The target was a YecA family protein from Roseobacteraceae.

Target sequence: MDQSDQELDRLNALLHALPAENMPMALSELDGYIVGVLACPEMIPPSEWLPQVWGETGEAEFPDQQSAEETVGAVMAHYNSVVEAITGSLWVEPIY

Starting nanobody, numbered sequentially along the chain: QVQLVESGGGLVQAGGSLRLSCAASGYTAGTIGMGWFRQAPGKEREGVAAMLFFNGEPLYADSVKGRFTISRDKGKNTVYLQMDSLKPEDTATYYCAALSATSSEITISQWGQGTQVTVSS

Here is the predicted structure of the unmutated complex.
Amino acid sequence: MDQSDQELDRLNALLHALPAENMPMALSELDGYIVGVLACPEMIPPSEWLPQVWGETGEAEFPDQQSAEETVGAVMAHYNSVVEAITGSLWVEPIY
Amino acid sequence: QVQLVESGGGLVQAGGSLRLSCAASGYTAGTIGMGWFRQAPGKEREGVAAMLFFNGEPLYADSVKGRFTISRDKGKNTVYLQMDSLKPEDTATYYCAALSATSSEITISQWGQGTQVTVSS
Repeated sequence: MDQSDQELDRLNALLHALPAENMPMALSELDGYIVGVLACPEMIPPSEWLPQVWGETGEAEFPDQQSAEETVGAVMAHYNSVVEAITGSLWVEPIY
Repeated sequence: QVQLVESGGGLVQAGGSLRLSCAASGYTAGTIGMGWFRQAPGKEREGVAAMLFFNGEPLYADSVKGRFTISRDKGKNTVYLQMDSLKPEDTATYYCAALSATSSEITISQWGQGTQVTVSS
């Protein structure tokens, strides 16, 4: 298992640890959500889009501060990796 | 549904400047930005500059950095390409494109018709 697979497995586990009654995003939903955030004509800061990851109310119920920091950090790292993949693709393949 | 109309091409001497415009009739849901591409005779179409809406830093091909500037008029769905210090190697048909994305790559959702830029020595 390479490092990126381990990071995705950890992120998936962190999302599944959130209270199910709040209906937090699954990893697959997070990808589409991030693309949707990026497709807005105005930049949307993390303080405005992150709460929806935790659930429909936007409330986060973390067991402790370390858990909160790890989960937020993992989501932000994934967001940055999506941005990097998108911007890095622009000149890589012939565009038909 | 989106229609892209380029303008501003022409003939110019080396060292000169041109400003290209691309007016979009609207946007398709999922559009993440606008870009300029070019194709010289006998060559493949290549990226020149792009403006992604979520990113404040425009992207440029190495061959045009410092000479070309992409900008946007937010109110008019219009992007511009200011081309300074033009070289004969910049001669090409320039195309505007609407950019979409998956979570891993950019795709082109619409091309413009193209505008000719010819740089004489």

Nothing was measured in a laboratory; every structure and outcome here was a computed prediction.

The binder bearing A50W was predicted to stick to the target less well than the parent sequence, meaning the best design so far. In CDR2, A50 had only grazed target L90 and W91, and with tryptophan there the binder could not be placed reliably. The large indole ring may have needed more room than this hydrophobic spot offered. Alanine was kept.

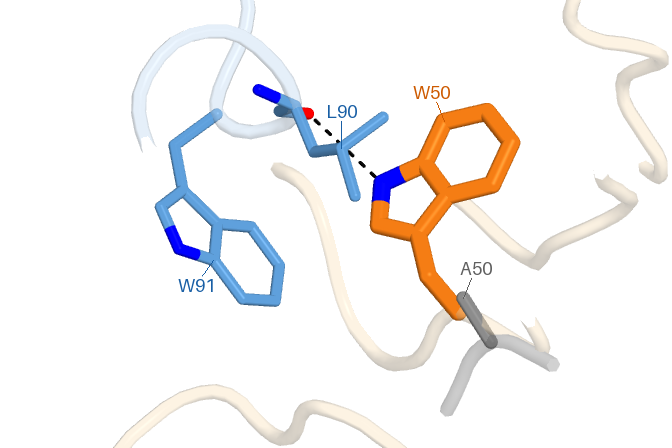
Binder A50W beside target L90 and W91, with the old side chain in gray, the new one in orange and target residues in blue. These views use one predicted model apiece and draw its polar contacts as dashes; only those that persist from model to model count as bonds in the text.

G30V in CDR1 made for a poorer predicted binder than the parent sequence. G30 had lightly touched target A39, while the valine design gave no dependable model of the complex. Glycine permits close approaches and backbone angles that a branched residue resists, and either could have mattered here. The substitution was dropped.

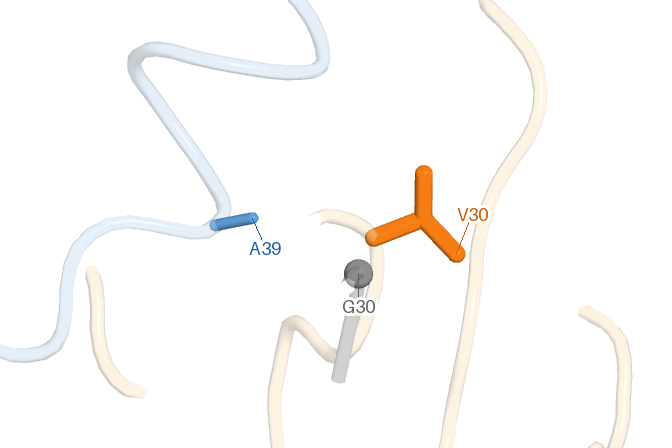
Binder G30V shown with target A39.

T31D/L52I/L59V left the binder's modelled hold on the target looser than that of the parent sequence. Binder L59 had rested against target T87 and L90, while T31 and L52 had brushed target A39 and T87, respectively. The new contacts were too uncertain to read. Shortening L59 may have cost hydrophobic packing, but the added charge at 31 or the altered branching at 52 could also have been responsible. None was retained.

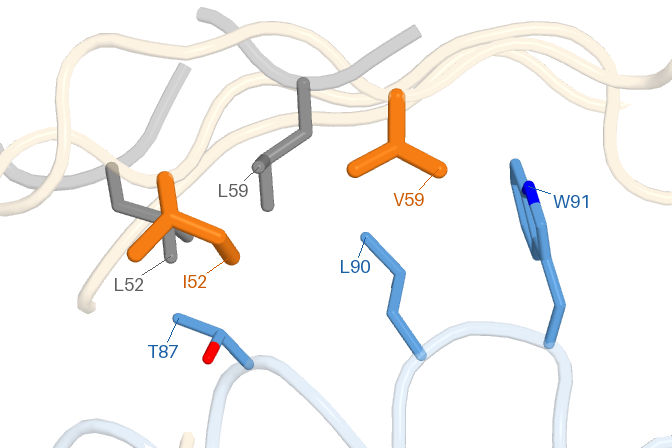
Binder L59V and L52I near target T87, L90 and W91.

With E105I in place, the binder was expected to bind worse than the parent sequence. E105, in CDR3, had skimmed target I86 and S89, and the isoleucine design had no well-defined binding position. A nearby hydrophobic target residue was apparently not reason enough to put a branched, nonpolar side chain at this peripheral site. The parent sequence stood.

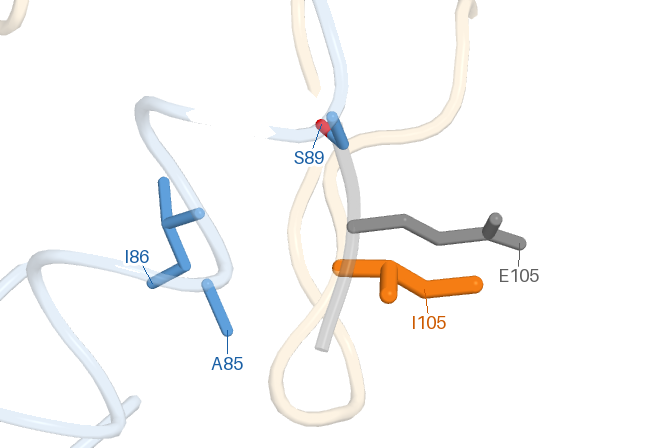
Binder E105I alongside target A85, I86 and S89.

The binder bearing F54Q was predicted to stick to the target better than the parent sequence. In CDR2, F54 had packed against target L38 and V83. Glutamine kept the L38 contact, exchanged V83 for target M43, and formed hydrogen bonds to the backbone of target C40, E42 and I44. Its amide can both donate and accept hydrogen bonds, which probably suited this target loop in a way that a phenyl ring could not.

The packing also shifted elsewhere. Binder I32 gained contact with target L38, framework F37 with target L90, and binder L52 with target T87, while binder L59 came away from target L90. F54Q was carried forward into the parent sequence.

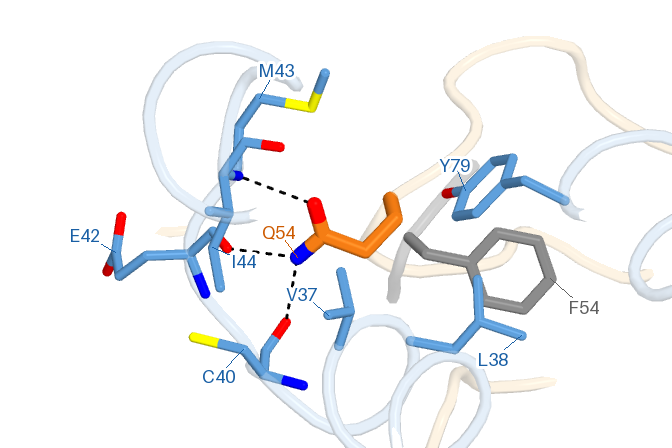
Binder F54Q among target L38, C40, E42, M43 and I44.

N55L/E105Q/I108S made for a better predicted binder than the parent sequence. In CDR2, N55 had only grazed target V83, whereas leucine packed against it. In CDR3, Q105 shed the negative charge and stayed in light contact with target I86 and S89, now also brushing A85. Binder I108 had lain against target I95 in the starting design but had no steady contact after F54Q, and serine there just reached target I95 and Y96.

Binder L59 regained target L90, although L52 lost its packing on target T87 and binder R72 lost a hydrogen bond to the backbone of target P41. The hydrophobic pairing of L55 with target V83 was a plausible source of the gain, but no substitution was tested alone. All three entered the parent sequence.

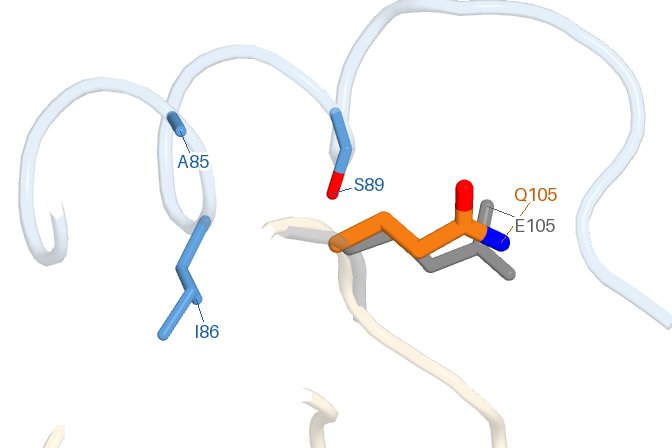
Binder E105Q next to target A85, I86 and S89.

L52T/F53Y/S108F left the modelled hold far looser than that of the parent sequence. The ring of binder F53 had lain against target C40 and P41, while L52 had lightly touched target T87 and S108 target I95 and Y96. No trustworthy complex emerged, so the added polarity in CDR2 could not be separated from the added bulk in CDR3. The design was set aside.

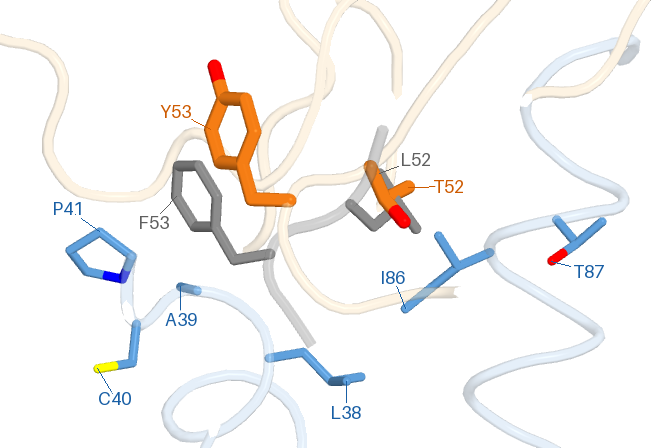
Binder F53Y and L52T with target C40, P41, I86 and T87.

With T31Y/I32L/I106L in place, the binder was expected to bind worse than the parent sequence. Y31 grazed only target A39, where threonine had also reached L38. L32 kept target L38 and A39 and added I86. L106 preserved both the packing on target I86, L90 and I95 and the backbone hydrogen bond to target S89. Binder A50 lost its packing on target L90, but otherwise the contacts did little to explain the decline. The substitutions were not kept.

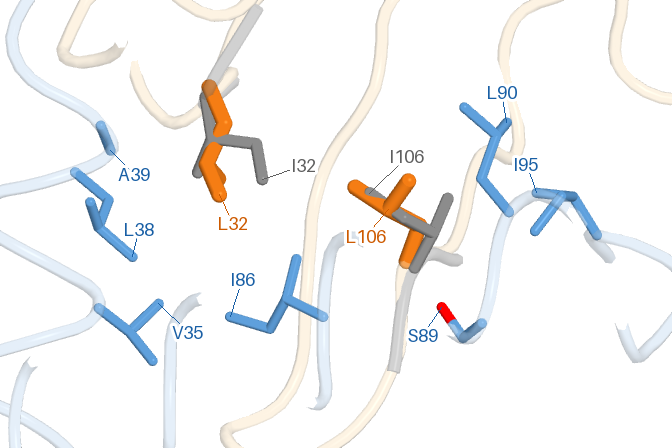
Binder I106L and I32L among target L38, A39, I86, S89, L90 and I95.

The binder bearing T31S/I32V/L99T was predicted to stick far less well than the parent sequence. In CDR1, I32 had packed against target L38 and A39, with T31 brushing the same pair, and L99 in CDR3 had just reached target L90. The new design could not be positioned with confidence. Each substitution removed nonpolar bulk, which may have left the interface or the binder's own loops underpacked. The parent sequence was unchanged.

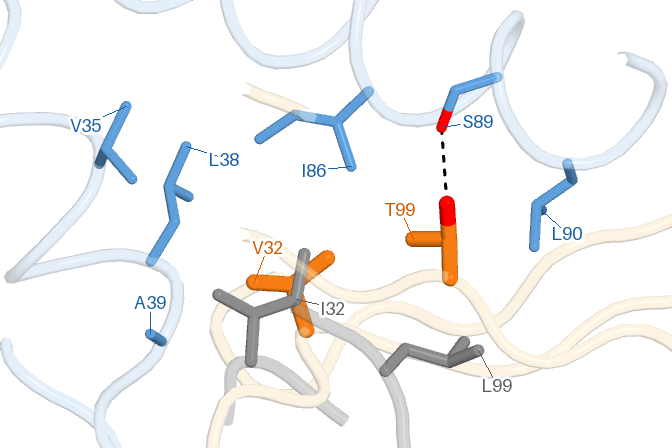
Binder I32V and L99T near target L38, A39, I86 and L90.

L52T alone made for a far poorer predicted binder than the parent sequence. L52 had made only glancing contact with target T87, yet the threonine design had no reliable binding position. This substitution was therefore enough for a loss like that of L52T/F53Y/S108F, though that did not clear the other two. Both replacements tried here, isoleucine and threonine, branch next to the backbone, so leucine's shape may have helped to support CDR2. Leucine stayed.

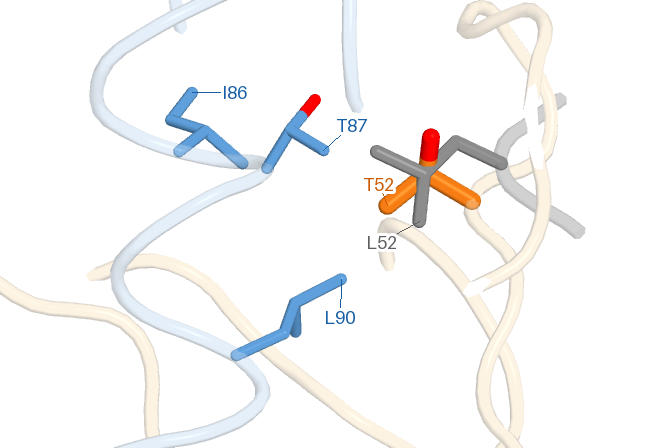
Binder L52T beside target I86, T87 and L90.

L55F/A101G/Q105M left the modelled hold far looser than that of the parent sequence. F55 still packed against target V83, and M105 remained at the fringe of target I86 and S89. In CDR3, G101 lost alanine's packing on target I86 and merely grazed target V35. Binder L59 also lost target W91, while R72 recovered its hydrogen bond to the target P41 backbone and S103 gained target V82. The lost packing and a more flexible CDR3 may have outweighed those gains, but no single cause was isolated. The design was dropped.

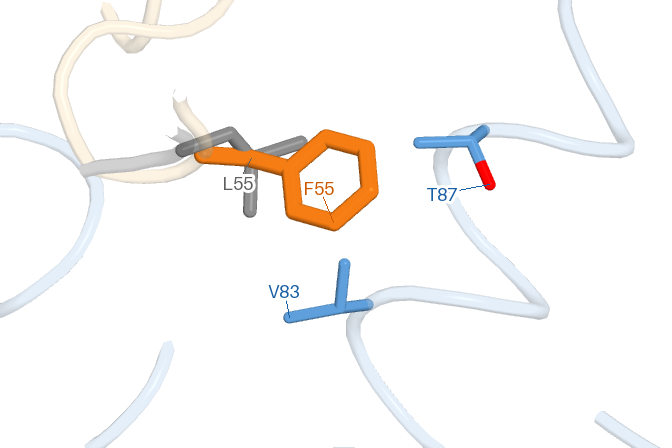
Binder L55F shown with target V83 and T87.

With T31S in place, the binder was expected to bind about as well as the parent sequence. Serine brushed target L38 and A39 just as threonine had, so the methyl group appeared dispensable. This pointed to I32V, L99T or the combination as the likelier trouble in T31S/I32V/L99T. The parent sequence kept T31.

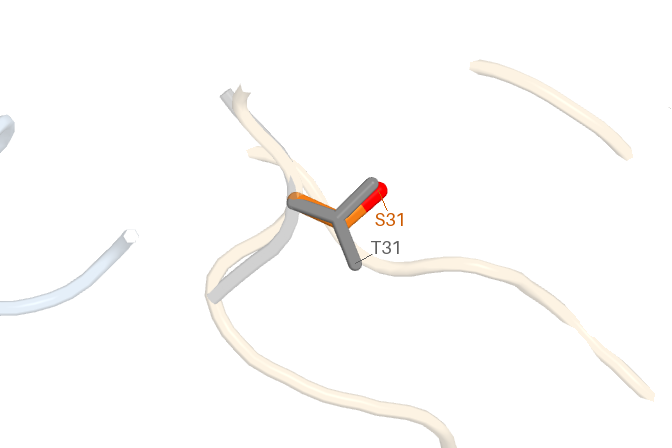
Binder T31S, with no target residue near enough to be drawn.

The binder bearing I32L/Q54F/S103G was predicted to stick far less well than the parent sequence. The substitutions reshaped the side chain on target L38 and A39, removed the amide that had bonded to the backbone of target C40, E42 and I44, and deleted the CDR3 side chain that had rested on target D31. No dependable complex was obtained. Losing Q54 was a reasonable suspect, given the earlier result for F54Q, but the others could have contributed. None was carried forward.

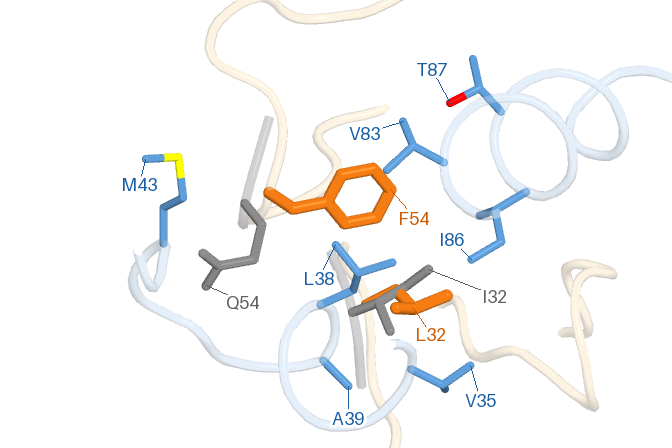
Binder Q54F and I32L among target L38, A39, M43, V83 and I86.

L55M/L99Y/S108G made for a far poorer predicted binder than the parent sequence. L55 had packed against target V83, whereas L99 had only skimmed target L90 and S108 target I95 and Y96. The new arrangement was too uncertain to show whether the flexible methionine, the bulky tyrosine or the glycine was at fault. The parent sequence stood.

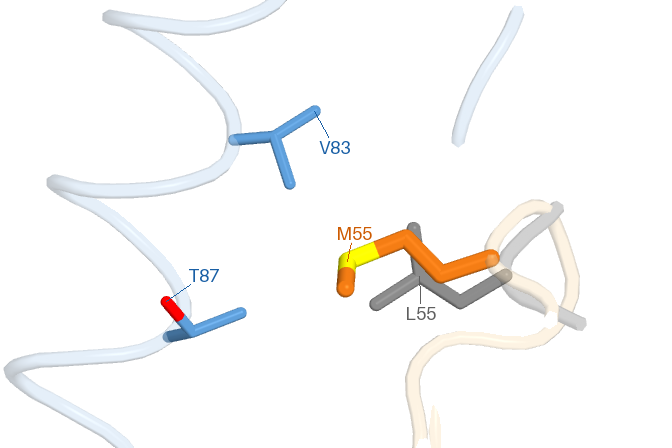
Binder L55M next to target V83 and T87.

I32L/G56P/A101G left the modelled hold looser than that of the parent sequence. L32 added target I86 to its contacts with L38 and A39, while G101 again gave up target I86 for a light touch on V35, and binder S103 gained target V82. Position 56 in CDR2 made no lasting contact as either glycine or proline, so any effect there probably came through loop shape. The design was not retained.

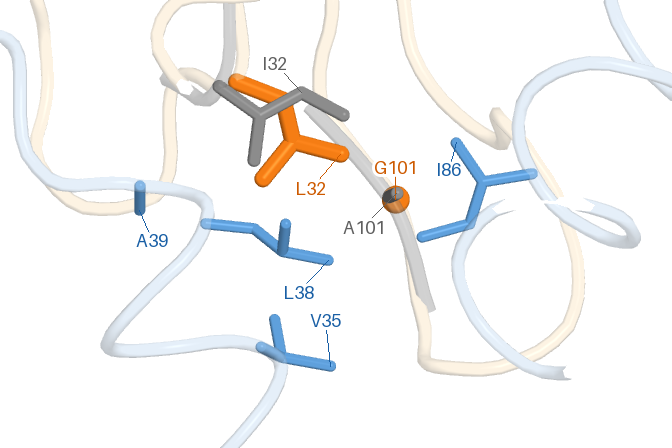
Binder I32L and A101G with target V35, L38, A39 and I86.

With S104K in place, the binder was expected to bind much like the parent sequence. Both serine and lysine at this CDR3 position only grazed target A85, I86 and S89. Tolerance of a long, charged side chain suggested that it could extend into solvent. With no gain, S104 was kept.

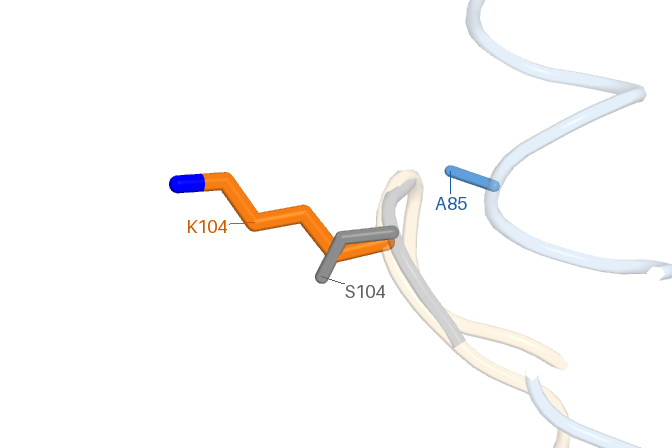
Binder S104K beside target A85.

The binder bearing I32L/F53W/Q54F was predicted to stick far less well than the parent sequence. L32 kept target A39 but lost L38, and W53 spread from target C40 and P41 onto A39. F54 packed against target L38, V83 and I86, giving up glutamine's contact with target M43 and its hydrogen bonds to the loop backbone. Binder S103 gained target V82. Broader aromatic packing apparently did not make up for what was lost, although the decline could not be assigned to position 54 alone. The design was set aside.

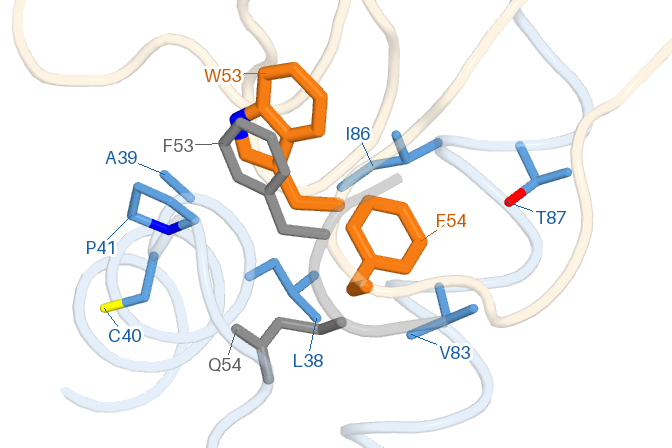
Binder Q54F and F53W among target L38, A39, C40, P41, V83 and I86.

L55Y/S103T/S108Y made for a far poorer predicted binder than the parent sequence. L55 had sat against target V83 and S103 against target D31, with S108 at the edge of target I95 and Y96. All three side chains grew, so crowding was possible, but there was no reliable complex in which to check it. The parent sequence was unchanged.

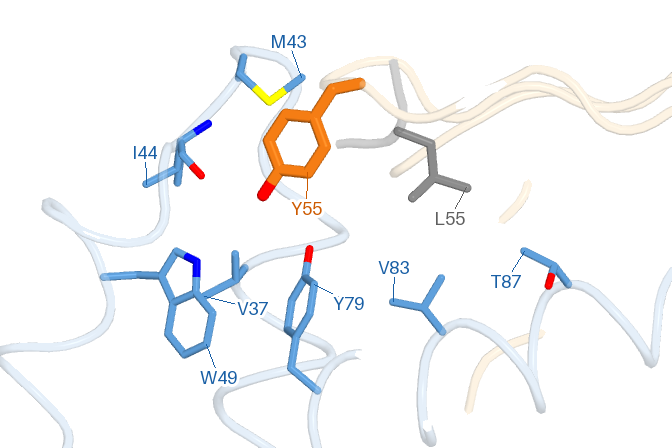
Binder L55Y, laid onto the pose of the parent sequence, near target M43, I44, Y79, V83 and T87.

I32L alone left the modelled hold far looser than that of the parent sequence. Leucine packed against target L38 and A39 as isoleucine had, and the only contact lost was between framework F37 and target I95, which hardly explained so large a drop. Isoleucine's exact shape may have helped to seat the binder. Every design containing I32L had fared worse, though two combinations lost less than the single substitution, suggesting that the effects were not simply additive. Isoleucine stayed.

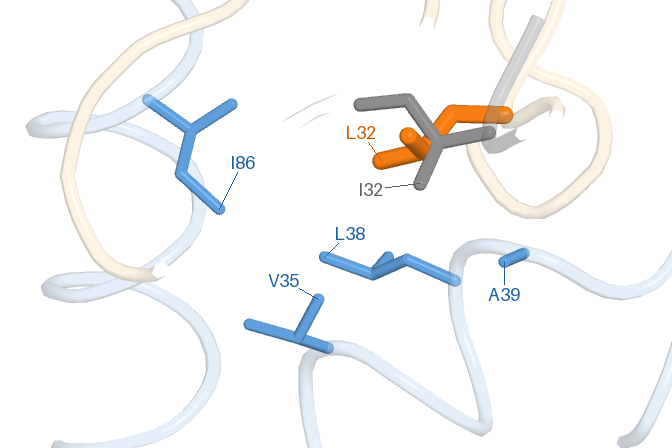
Binder I32L shown with target V35, L38, A39 and I86.

The best design overall carried F54Q/N55L/E105Q/I108S. It was predicted to bind far better than the starting nanobody, with moderate confidence in the modelled interface.

Final sequence: QVQLVESGGGLVQAGGSLRLSCAASGYTAGTIGMGWFRQAPGKEREGVAAMLFQLGEPLYADSVKGRFTISRDKGKNTVYLQMDSLKPEDTATYYCAALSATSSQITSSQWGQGTQVTVSS

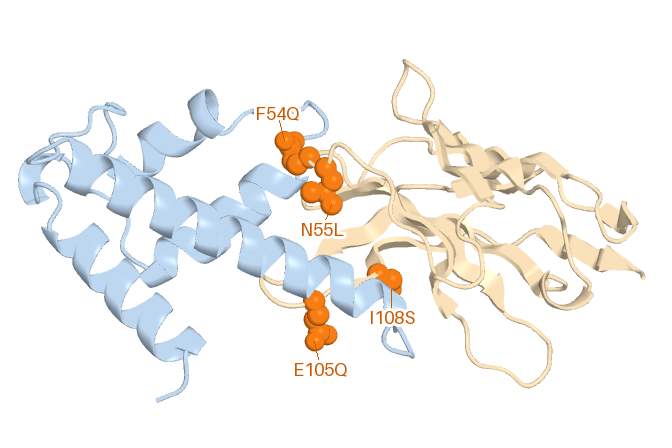
The whole final complex, with the target in pale blue, the binder in pale orange and the side chains of F54Q/N55L/E105Q/I108S as orange spheres.

The predictions favored a mostly hydrophobic binder surface with a polar anchor at position 54. Glutamine there, bonded to the backbone of target C40, E42 and I44, was the only substitution shown to help on its own. Around it, the favored design placed isoleucine at 32 against target L38 and A39, phenylalanine at 53 against target C40 and P41, and leucine at 55 against target V83. That leucine arrived together with the neutral, polar Q105 and S108, so the evidence supported them only as a set.

The rest of the interface relied largely on small or aliphatic side chains. Binder A101 covered target I86, and binder I106 spanned target I86, L90 and I95 while making a backbone hydrogen bond to target S89. Binder A50, L59 and A61 together covered target T87, L90 and W91, with F37 on target I95 and S103 on target D31. Serine at binder position 31 and lysine at 104 were tolerated without benefit. Framework E44 and E46 sat close to the like-charged target E93, a possible repulsion that no design tested.

The predictions weighed most clearly against I32L and L52T, conservative though the former looked, and also against A50W, G30V and E105I. Returning to phenylalanine at 54, placing aromatics at 55 or 108, and putting glycine at 101 occurred only in combinations that fared worse. Overall, the predictions favored preserving side-chain shape, even at several positions that scarcely met the target, and satisfying the target loop's backbone over adding hydrophobic bulk.